# Minibinder edits against CoxG

The target is bacterial carbon monoxide dehydrogenase subunit G (CoxG).

Target sequence: MDIAGSYTFDVPPERVWSLLMDPAVISSCIPGCDTFEATAENSYRAKLTVALAAITGSYDGIVTLSDLVPHTSYRLTAEGKGRPGFVKGSAAITLRTDGATTTVDVAGTVQTGGPIARLGQRLIGGVSKMMMDRFFVSMVEISRAYDRAIADDSARRAKT

Starting binder: SEKRRIVNDIKRRFAKIGEKVKNGEFDLDDIDEIFEQLYKLITFSRALKKEVYDFFVETIEPYVTEELRETYEVFKGLFEWLMQ

Folding the sequences together gives this model.
Amino acid sequence: MDIAGSYTFDVPPERVWSLLMDPAVISSCIPGCDTFEATAENSYRAKLTVALAAITGSYDGIVTLSDLVPHTSYRLTAEGKGRPGFVKGSAAITLRTDGATTTVDVAGTVQTGGPIARLGQRLIGGVSKMMMDRFFVSMVEISRAYDRAIADDSARRAKT
Amino acid sequence: SEKRRIVNDIKRRFAKIGEKVKNGEFDLDDIDEIFEQLYKLITFSRALKKEVYDFFVETIEPYVTEELRETYEVFKGLFEWLMQ
């Protein structure tokens, strides 16, 4: 099942890339993310607790990044497994810049199996898109908070 | 305000879906419609999300059939997840 989205950040692509590559930022953008830790270069282990009716449960996941072109593009594969079933995803992520603004385009697929697959493609697709949208909206908010923190620090120094 | 207008429109759309549930007319396009309205709420305050959530539950839950129970519970849970 295909999934896609586009998300605009009012910061340069180098800053967006640093957010996308930071496990602490990633974990803060996923409600229920208990851990998100690097296990090797471009490889991460995650633990999620999800409270969503029939898909409620603890999931263990592996995320792998590949084909990295710094500040420009990469590919992502993810697998998650728990009692409700398993989820597999892959995506191509591309950063487009228009000066000080960066747009992240995501195009990928999601596959499910086990008990949760009986929810059907419409429900699983919609939930998947919602989780992706929530993730990137949170990351956009973080990019803005970082800019505010820099501005506040500058204003504090100016007063001294 | 723009956000108040959007909230009121979402509530009107959920009321229409509630009528379709009552009349046994709920279909796959209604699933897409619910997701479409939820997407609009992602950037809204928790208070506005809660207002729409309470309306969604009040308007639809009493009429949910056994056949629709699992689908409804997914949406209810997703709504709650968005408010985290």
């Amino acid at each position: 099942m295909d999934i896609a989205g586009s998300y605009t950040f009012d910061v340069p692509p180098e800053r967006v890339w640093s957010l996308l590559m930071d496990p602490a930022v990633i974990s803060s953008c996923i409600p229920g993310c208990d851990t998100f830790e690097a296990t090797a270069e471009n490889s991460y282990r995650a633990k999620l607790t999800v409270a969503l009716a029939a898909i409620t449960g603890s999931y263990d996941g592996i995320v792998t990044l590949s084909d990295l072109v710094p500040h420009t593009s990469y590919r992502l594969t993810a697998e998650g497994k728990g009692r409700p079933g398993f989820v597999k995803g892959s995506a191509a992520i591309t950063l487009r810049t228009d000066g000080a603004t960066t747009t992240v385009d995501v195009a990928g697929t999601v596959q499910t199996g086990g008990p949760i697959a009986r929810l059907g493609q419409r429900l699983i697709g919609g939930v998947s898109k919602m989780m992706m949208d929530r993730f990137f909206v949170s990351m956009v908010e973080i990019s803005r908070a970082y800019d505010r923190a820099i501005a506040d620090d500058s204003a504090r120094r100016a007063k001294t | 305000s723009e956000k108040r207008r959007i909230v009121n429109d979402i509530k009107r759309r959920f009321a229409k879906i509630g009528e379709k549930v009552k009349n046994g007319e709920f279909d796959l396009d209604d699933i897409d419609e619910i997701f479409e309205q939820l997407y609009k709420l992602i950037t809204f305050s928790r208070a506005l999300k809660k207002e729409v959530y309470d309306f969604f539950v009040e308007t639809i839950e009493p009429y949910v059939t056994e056949e629709l129970r699992e689908t409804y519970e997914v949406f209810k849970g997703l709504f709650e997840w968005l408010m985290q």

All structures and binding effects here are computed rather than measured, however plausible they look.

## Leu28Asp and Trp81Tyr

Binder Leu28 rests against target Arg122, and Trp81 against target Pro31, Met131 and Arg134. The variant comes out ahead in the prediction and becomes the parent, the design that receives further edits. Asp28 adds a salt bridge to Arg122, a plausible source of the gain. Tyr81 also reaches target Leu52 but loses a backbone hydrogen bond with Arg134.

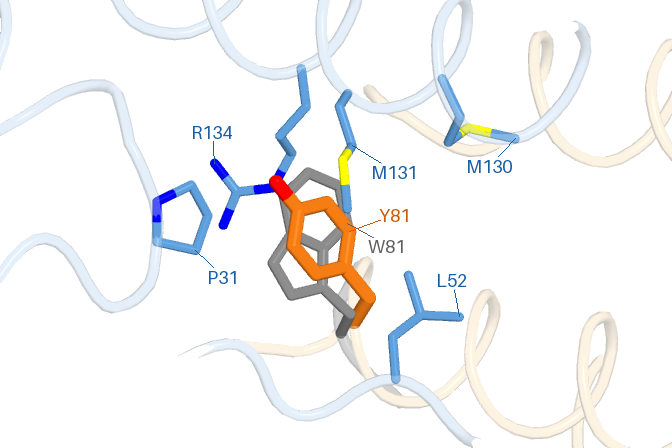
Trp81Tyr by target Pro31, Leu52, Met130, Met131 and Arg134, with the old side chain gray, the new one orange and target residues blue. The close-ups each come from a single predicted structure, whose polar contacts are dashed; only those that persist from model to model count as bonds in the text.

## Asp28Gln and Phe35Tyr

Asp28 pairs with target Arg122, while Phe35 covers target Leu123, Gly126 and Val127. This variant ranks far worse. Gln28 trades the salt bridge for a hydrogen bond, and Tyr35 hydrogen-bonds to the Leu123 backbone but leaves Val127. The new bonds may not repay the lost charge pairing and nonpolar contact.

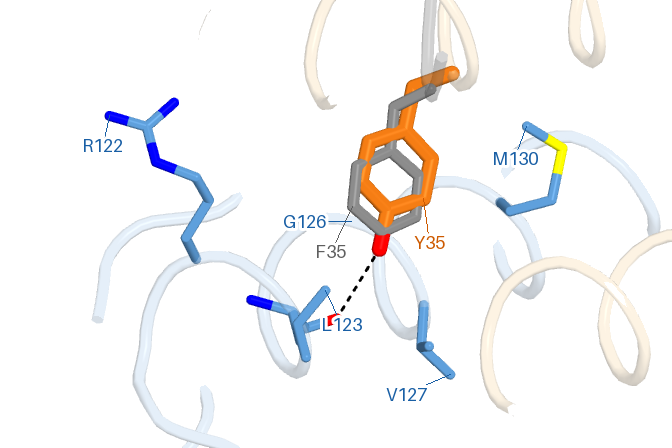
Phe35Tyr near target Leu123, Gly126 and Val127.

## Leu38Arg and Glu73Asp

Leu38 touches target Met130, and Glu73 grazes target Ala53. The edits are predicted to weaken binding. Both new residues keep those contacts, but binder Ile42 loses Met130. A charged arginine may suit the nonpolar methionine poorly.

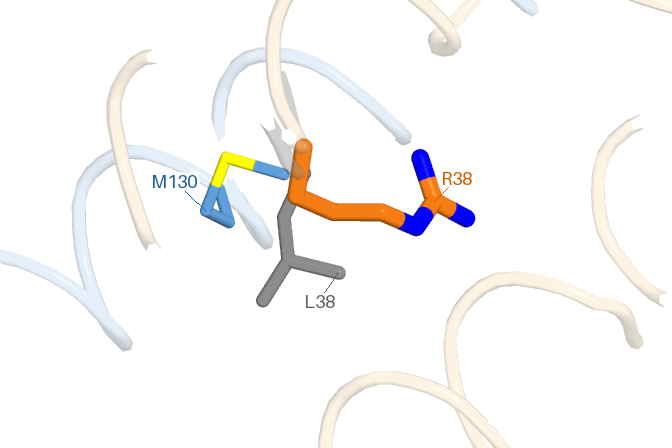
Leu38Arg beside target Met130.

## Glu73Phe and Gly77Asp

Glu73 and Gly77 only brush the target loop spanning Ala51 to Ala53. The calculation disfavors the variant. Phe73 remains peripheral, while Asp77 meets target Leu52 and hydrogen-bonds to the Ala53 backbone. Binder Val74 and Leu78 each lose a nonpolar contact, so accommodating aspartate may disturb its neighbors.

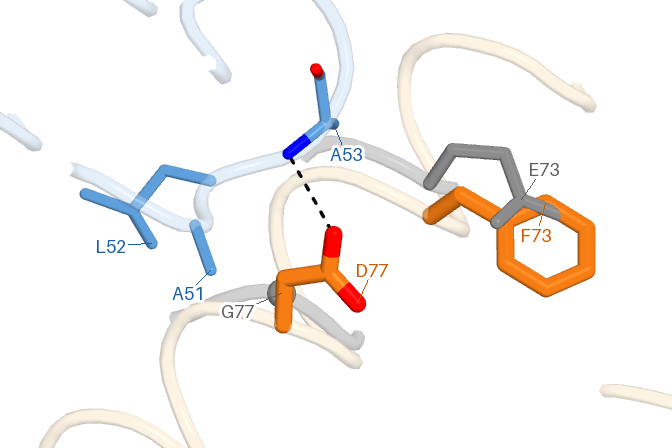
Gly77Asp and Glu73Phe by target Ala51, Leu52 and Ala53.

## Tyr39Trp and Tyr81Leu

Tyr39 hydrogen-bonds to the backbone of target Gly126 and lies along Lys129 and Met130. Tyr81 contacts target Pro31, Leu52, Met131 and Arg134. Predicted binding is far weaker. Trp39 exchanges its contacts for a hydrogen bond to target Asp133, and Leu81 gains a backbone hydrogen bond with Arg134 but misses Leu52. Reduced packing at either site could be responsible.

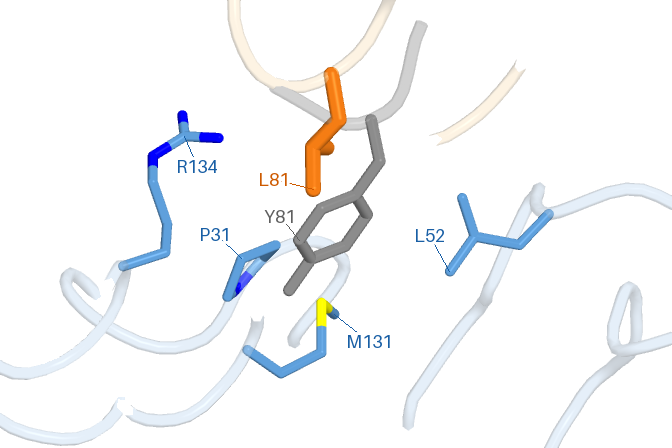
Tyr81Leu among target Pro31, Leu52, Met131 and Arg134.

## Leu78Ala and Tyr81Trp

Leu78 touches target Leu52, Val127 and Met130, next to the patch under Tyr81. The variant is predicted to bind more tightly and becomes the parent. Ala78 retains only Met130, while Trp81 keeps the tyrosine's contacts and adds Met130 and a backbone hydrogen bond with target Arg134. The smaller residue may make room for the larger ring, though neither edit is tested alone.

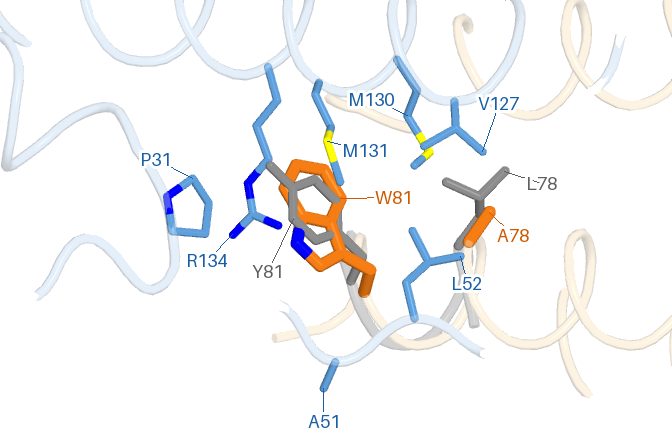
Tyr81Trp and Leu78Ala near target Pro31, Leu52, Val127, Met130, Met131 and Arg134.

## Phe35Ala and Glu73Arg

Phe35 lies over target Leu123, Gly126 and Val127, whereas Glu73 hardly reaches target Ala53. The pair comes out far behind in the prediction, with no reliable placement of the binder. Removing the ring's broad nonpolar contact is the likelier cause.

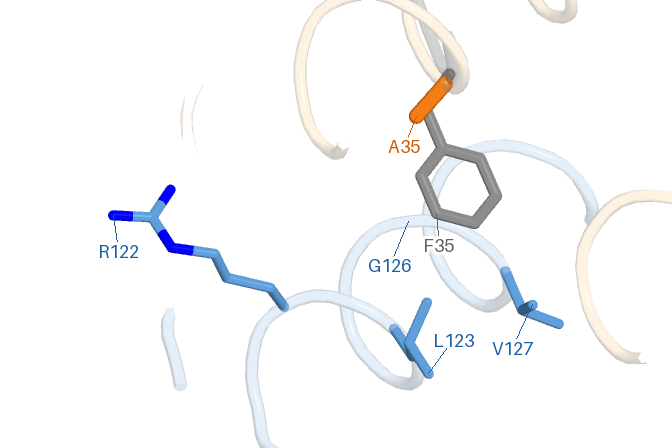
Phe35Ala overlaid on the parent's pose, by target Arg122, Leu123, Gly126 and Val127.

## Asp32Glu and Leu82Glu

Asp32 forms a salt bridge with target Arg122, and Leu82 leans on target Met130. The variant ranks worse. Glu32 keeps its bridge, and Glu82 leaves Met130 to pair with target Arg134. Binder Asp29 replaces Asp28 in pairing with Arg122, and Tyr39 loses its hydrogen bond. These shifts may outweigh the new charge pairs.

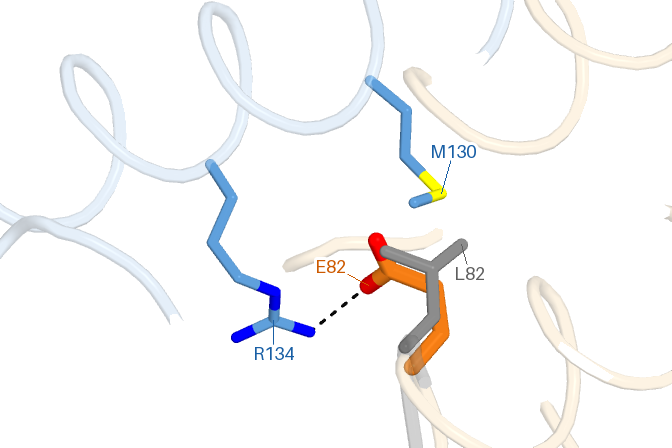
Leu82Glu near target Met130 and Arg134.

## Phe35His and Glu70Lys

Phe35 spans target Leu123 to Val127, while Glu70 pairs with target Arg118 and touches Leu119. The calculation strongly disfavors these edits. His35 misses Val127, and Lys70 has no lasting target contact. The smaller, more polar ring could be costly, as could a positive charge near Arg118.

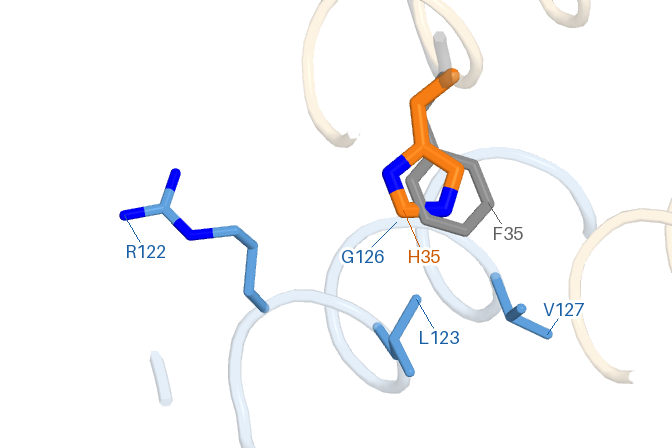
Phe35His by target Arg122, Leu123, Gly126 and Val127.

## Ile31Glu and Leu82Glu

Ile31 sits against target Arg122 and Leu123, and Leu82 against target Met130. The variant is predicted to bind much more weakly. The glutamates form salt bridges with target Arg122 and Arg134, respectively, but give up Leu123 and Met130. Binder Tyr39 again loses its hydrogen bond. Charge pairs seem a poor substitute for nonpolar contact here.

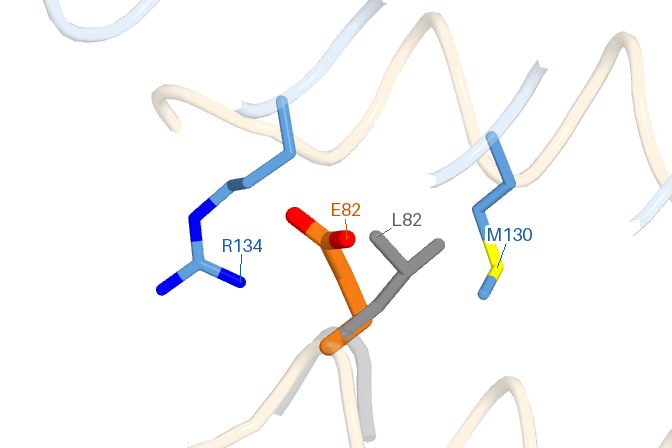
Leu82Glu with target Met130 and Arg134.

## Asp32Tyr and Trp81Gln

Asp32 pairs with target Arg122, and Trp81 nestles among target Pro31, Leu52, Met130, Met131 and Arg134. The result ranks far worse, and its binding position is uncertain. Losing the charge, the large ring or both may explain this.

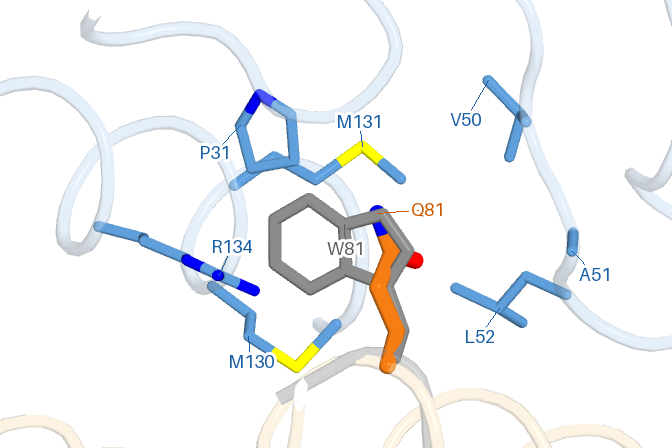
Trp81Gln overlaid on the parent's pose, by target Pro31, Leu52, Met130, Met131 and Arg134.

## Thr43Ser and Glu73Arg

Thr43, in a binder loop, touches target Val137, and Glu73 skims target Ala53. Predicted binding is about unchanged, and the parent stays. Both new residues make only glancing contact. Arginine seems tolerated at 73, which points to Phe35Ala as the cause of the earlier loss with Glu73Arg.

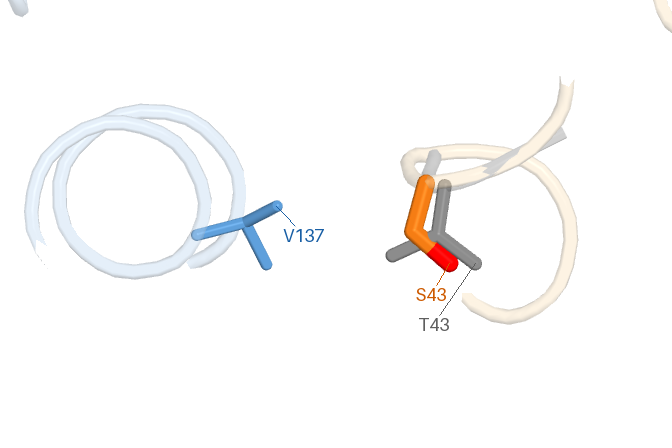
Thr43Ser beside target Val137.

## Phe35His and Ala78Ile

Phe35 contacts target Leu123, Gly126 and Val127, and Ala78 contacts target Met130. The prediction puts this variant far behind. His35 holds only Gly126, and binder Tyr39 loses its hydrogen bond, although Ile78 adds target Leu52 and Val127. Both histidine variants lose the contact between position 35 and Val127, suggesting that this patch prefers phenylalanine.

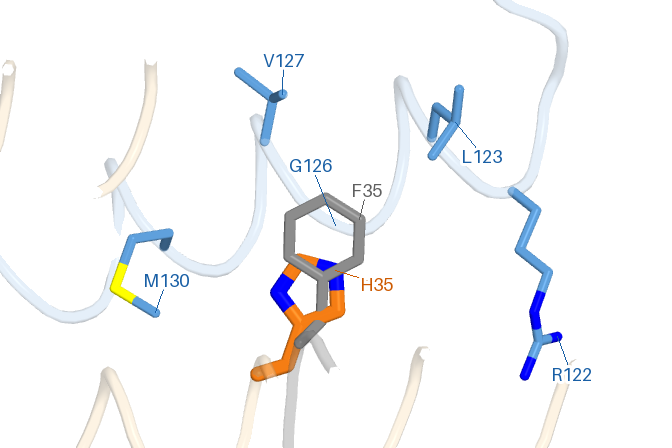
Phe35His near target Leu123, Gly126, Val127 and Met130.

## Glu70Asp and Ala78Pro

Glu70 reaches target Arg118 and Leu119, while Ala78 meets target Met130 from the binder's fourth helix. The edits are predicted to weaken binding greatly, and no dependable bound structure emerges. Proline probably disrupts that helix, though the shorter acid may contribute.

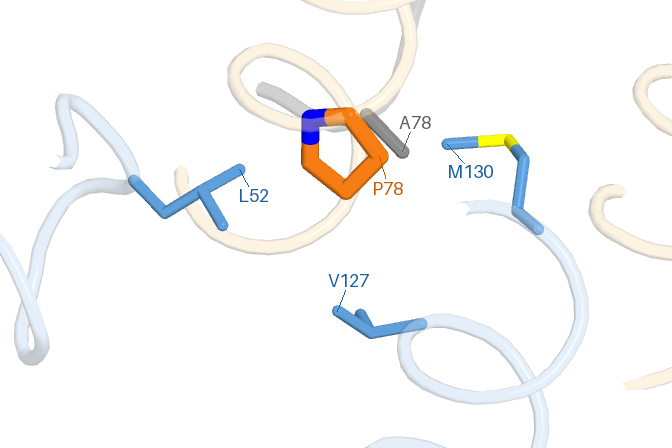
Ala78Pro near target Leu52, Val127 and Met130.

## Gln37Gly and Val74Phe

Gln37 has no stable target contact, and Val74 touches target Leu119 and Leu123. The variant ranks about level with the parent, which is kept. Gly37 stays clear of the target, while Phe74 adds target Leu52 and Val127. The contacts do not explain why the extra packing brings no gain.

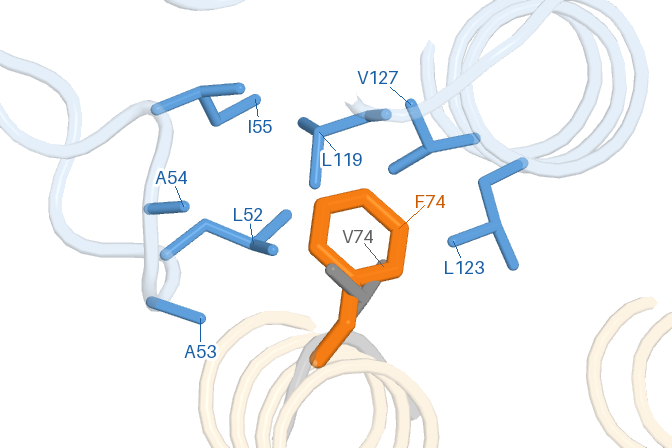
Val74Phe among target Leu52, Leu119, Leu123 and Val127.

## Phe35Leu and Leu82Lys

Phe35 rests on target Leu123, Gly126 and Val127, and Leu82 on target Met130. This pair is heavily disfavored by the calculation, which cannot place the binder with confidence. Leucine may not replace the flat ring, and lysine may be repelled by nearby target Arg134.

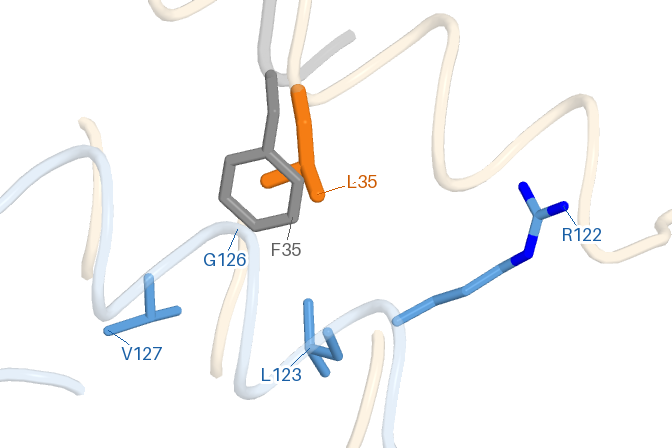
Phe35Leu by target Arg122, Leu123, Gly126 and Val127.

## Glu70Ala and Glu73Lys

Glu70 forms a salt bridge with target Arg118 and contacts Leu119, while Glu73 just reaches target Ala53. The ranking hardly moves, so the parent remains. Ala70 loses both contacts, and Lys73 stays peripheral. The bridge appears dispensable, suggesting that its loss alone does not explain the earlier variants at 70.

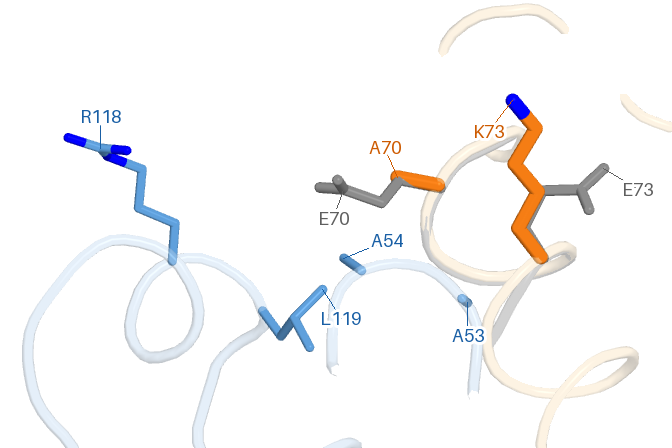
Glu70Ala and Glu73Lys near target Ala53, Ala54, Arg118 and Leu119.

## The final design

The best design is the Leu78Ala and Tyr81Trp variant. It ranks far better than the start, with a confidently predicted interface. Because Trp81 is restored, its net edits are Leu28Asp and Leu78Ala.

Final binder: SEKRRIVNDIKRRFAKIGEKVKNGEFDDDDIDEIFEQLYKLITFSRALKKEVYDFFVETIEPYVTEELRETYEVFKGAFEWLMQ

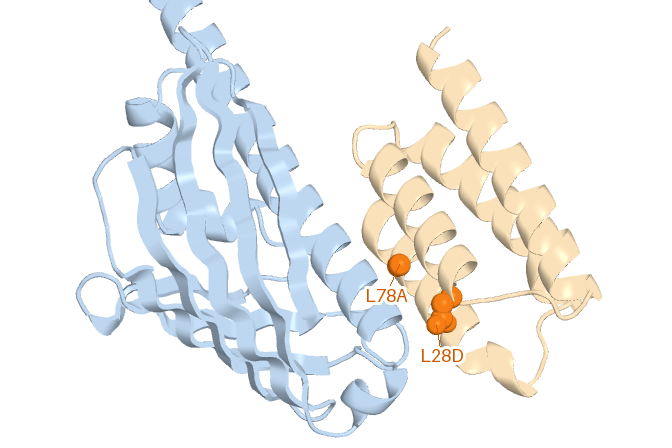
The final complex, with the target pale blue, the binder pale orange and side chains that differ from the start as orange spheres.

## What CoxG wants from a binder

The predictions favor nonpolar packing along the target helix from Leu123 to Arg134, with acidic binder residues at 28 and 32 flanking target Arg122. Phenylalanine at binder position 35 has the most consistent support, since every variant replacing it ranks far worse. The calculation also favors tryptophan at 81 alongside a small alanine at 78, reaching the patch around target Pro31, Leu52 and Met131. Binder Tyr39 supplies a hydrogen bond to the target backbone, and Ile31 and Leu82 add nonpolar contact.

Binder positions 43, 70, 73 and 74 appear to tolerate some change. The predictions argue against charges at 31, 38, 77 or 82, proline at 78, and trading nonpolar contact for extra polar bonds. All edits come in pairs, so these individual preferences remain inferences.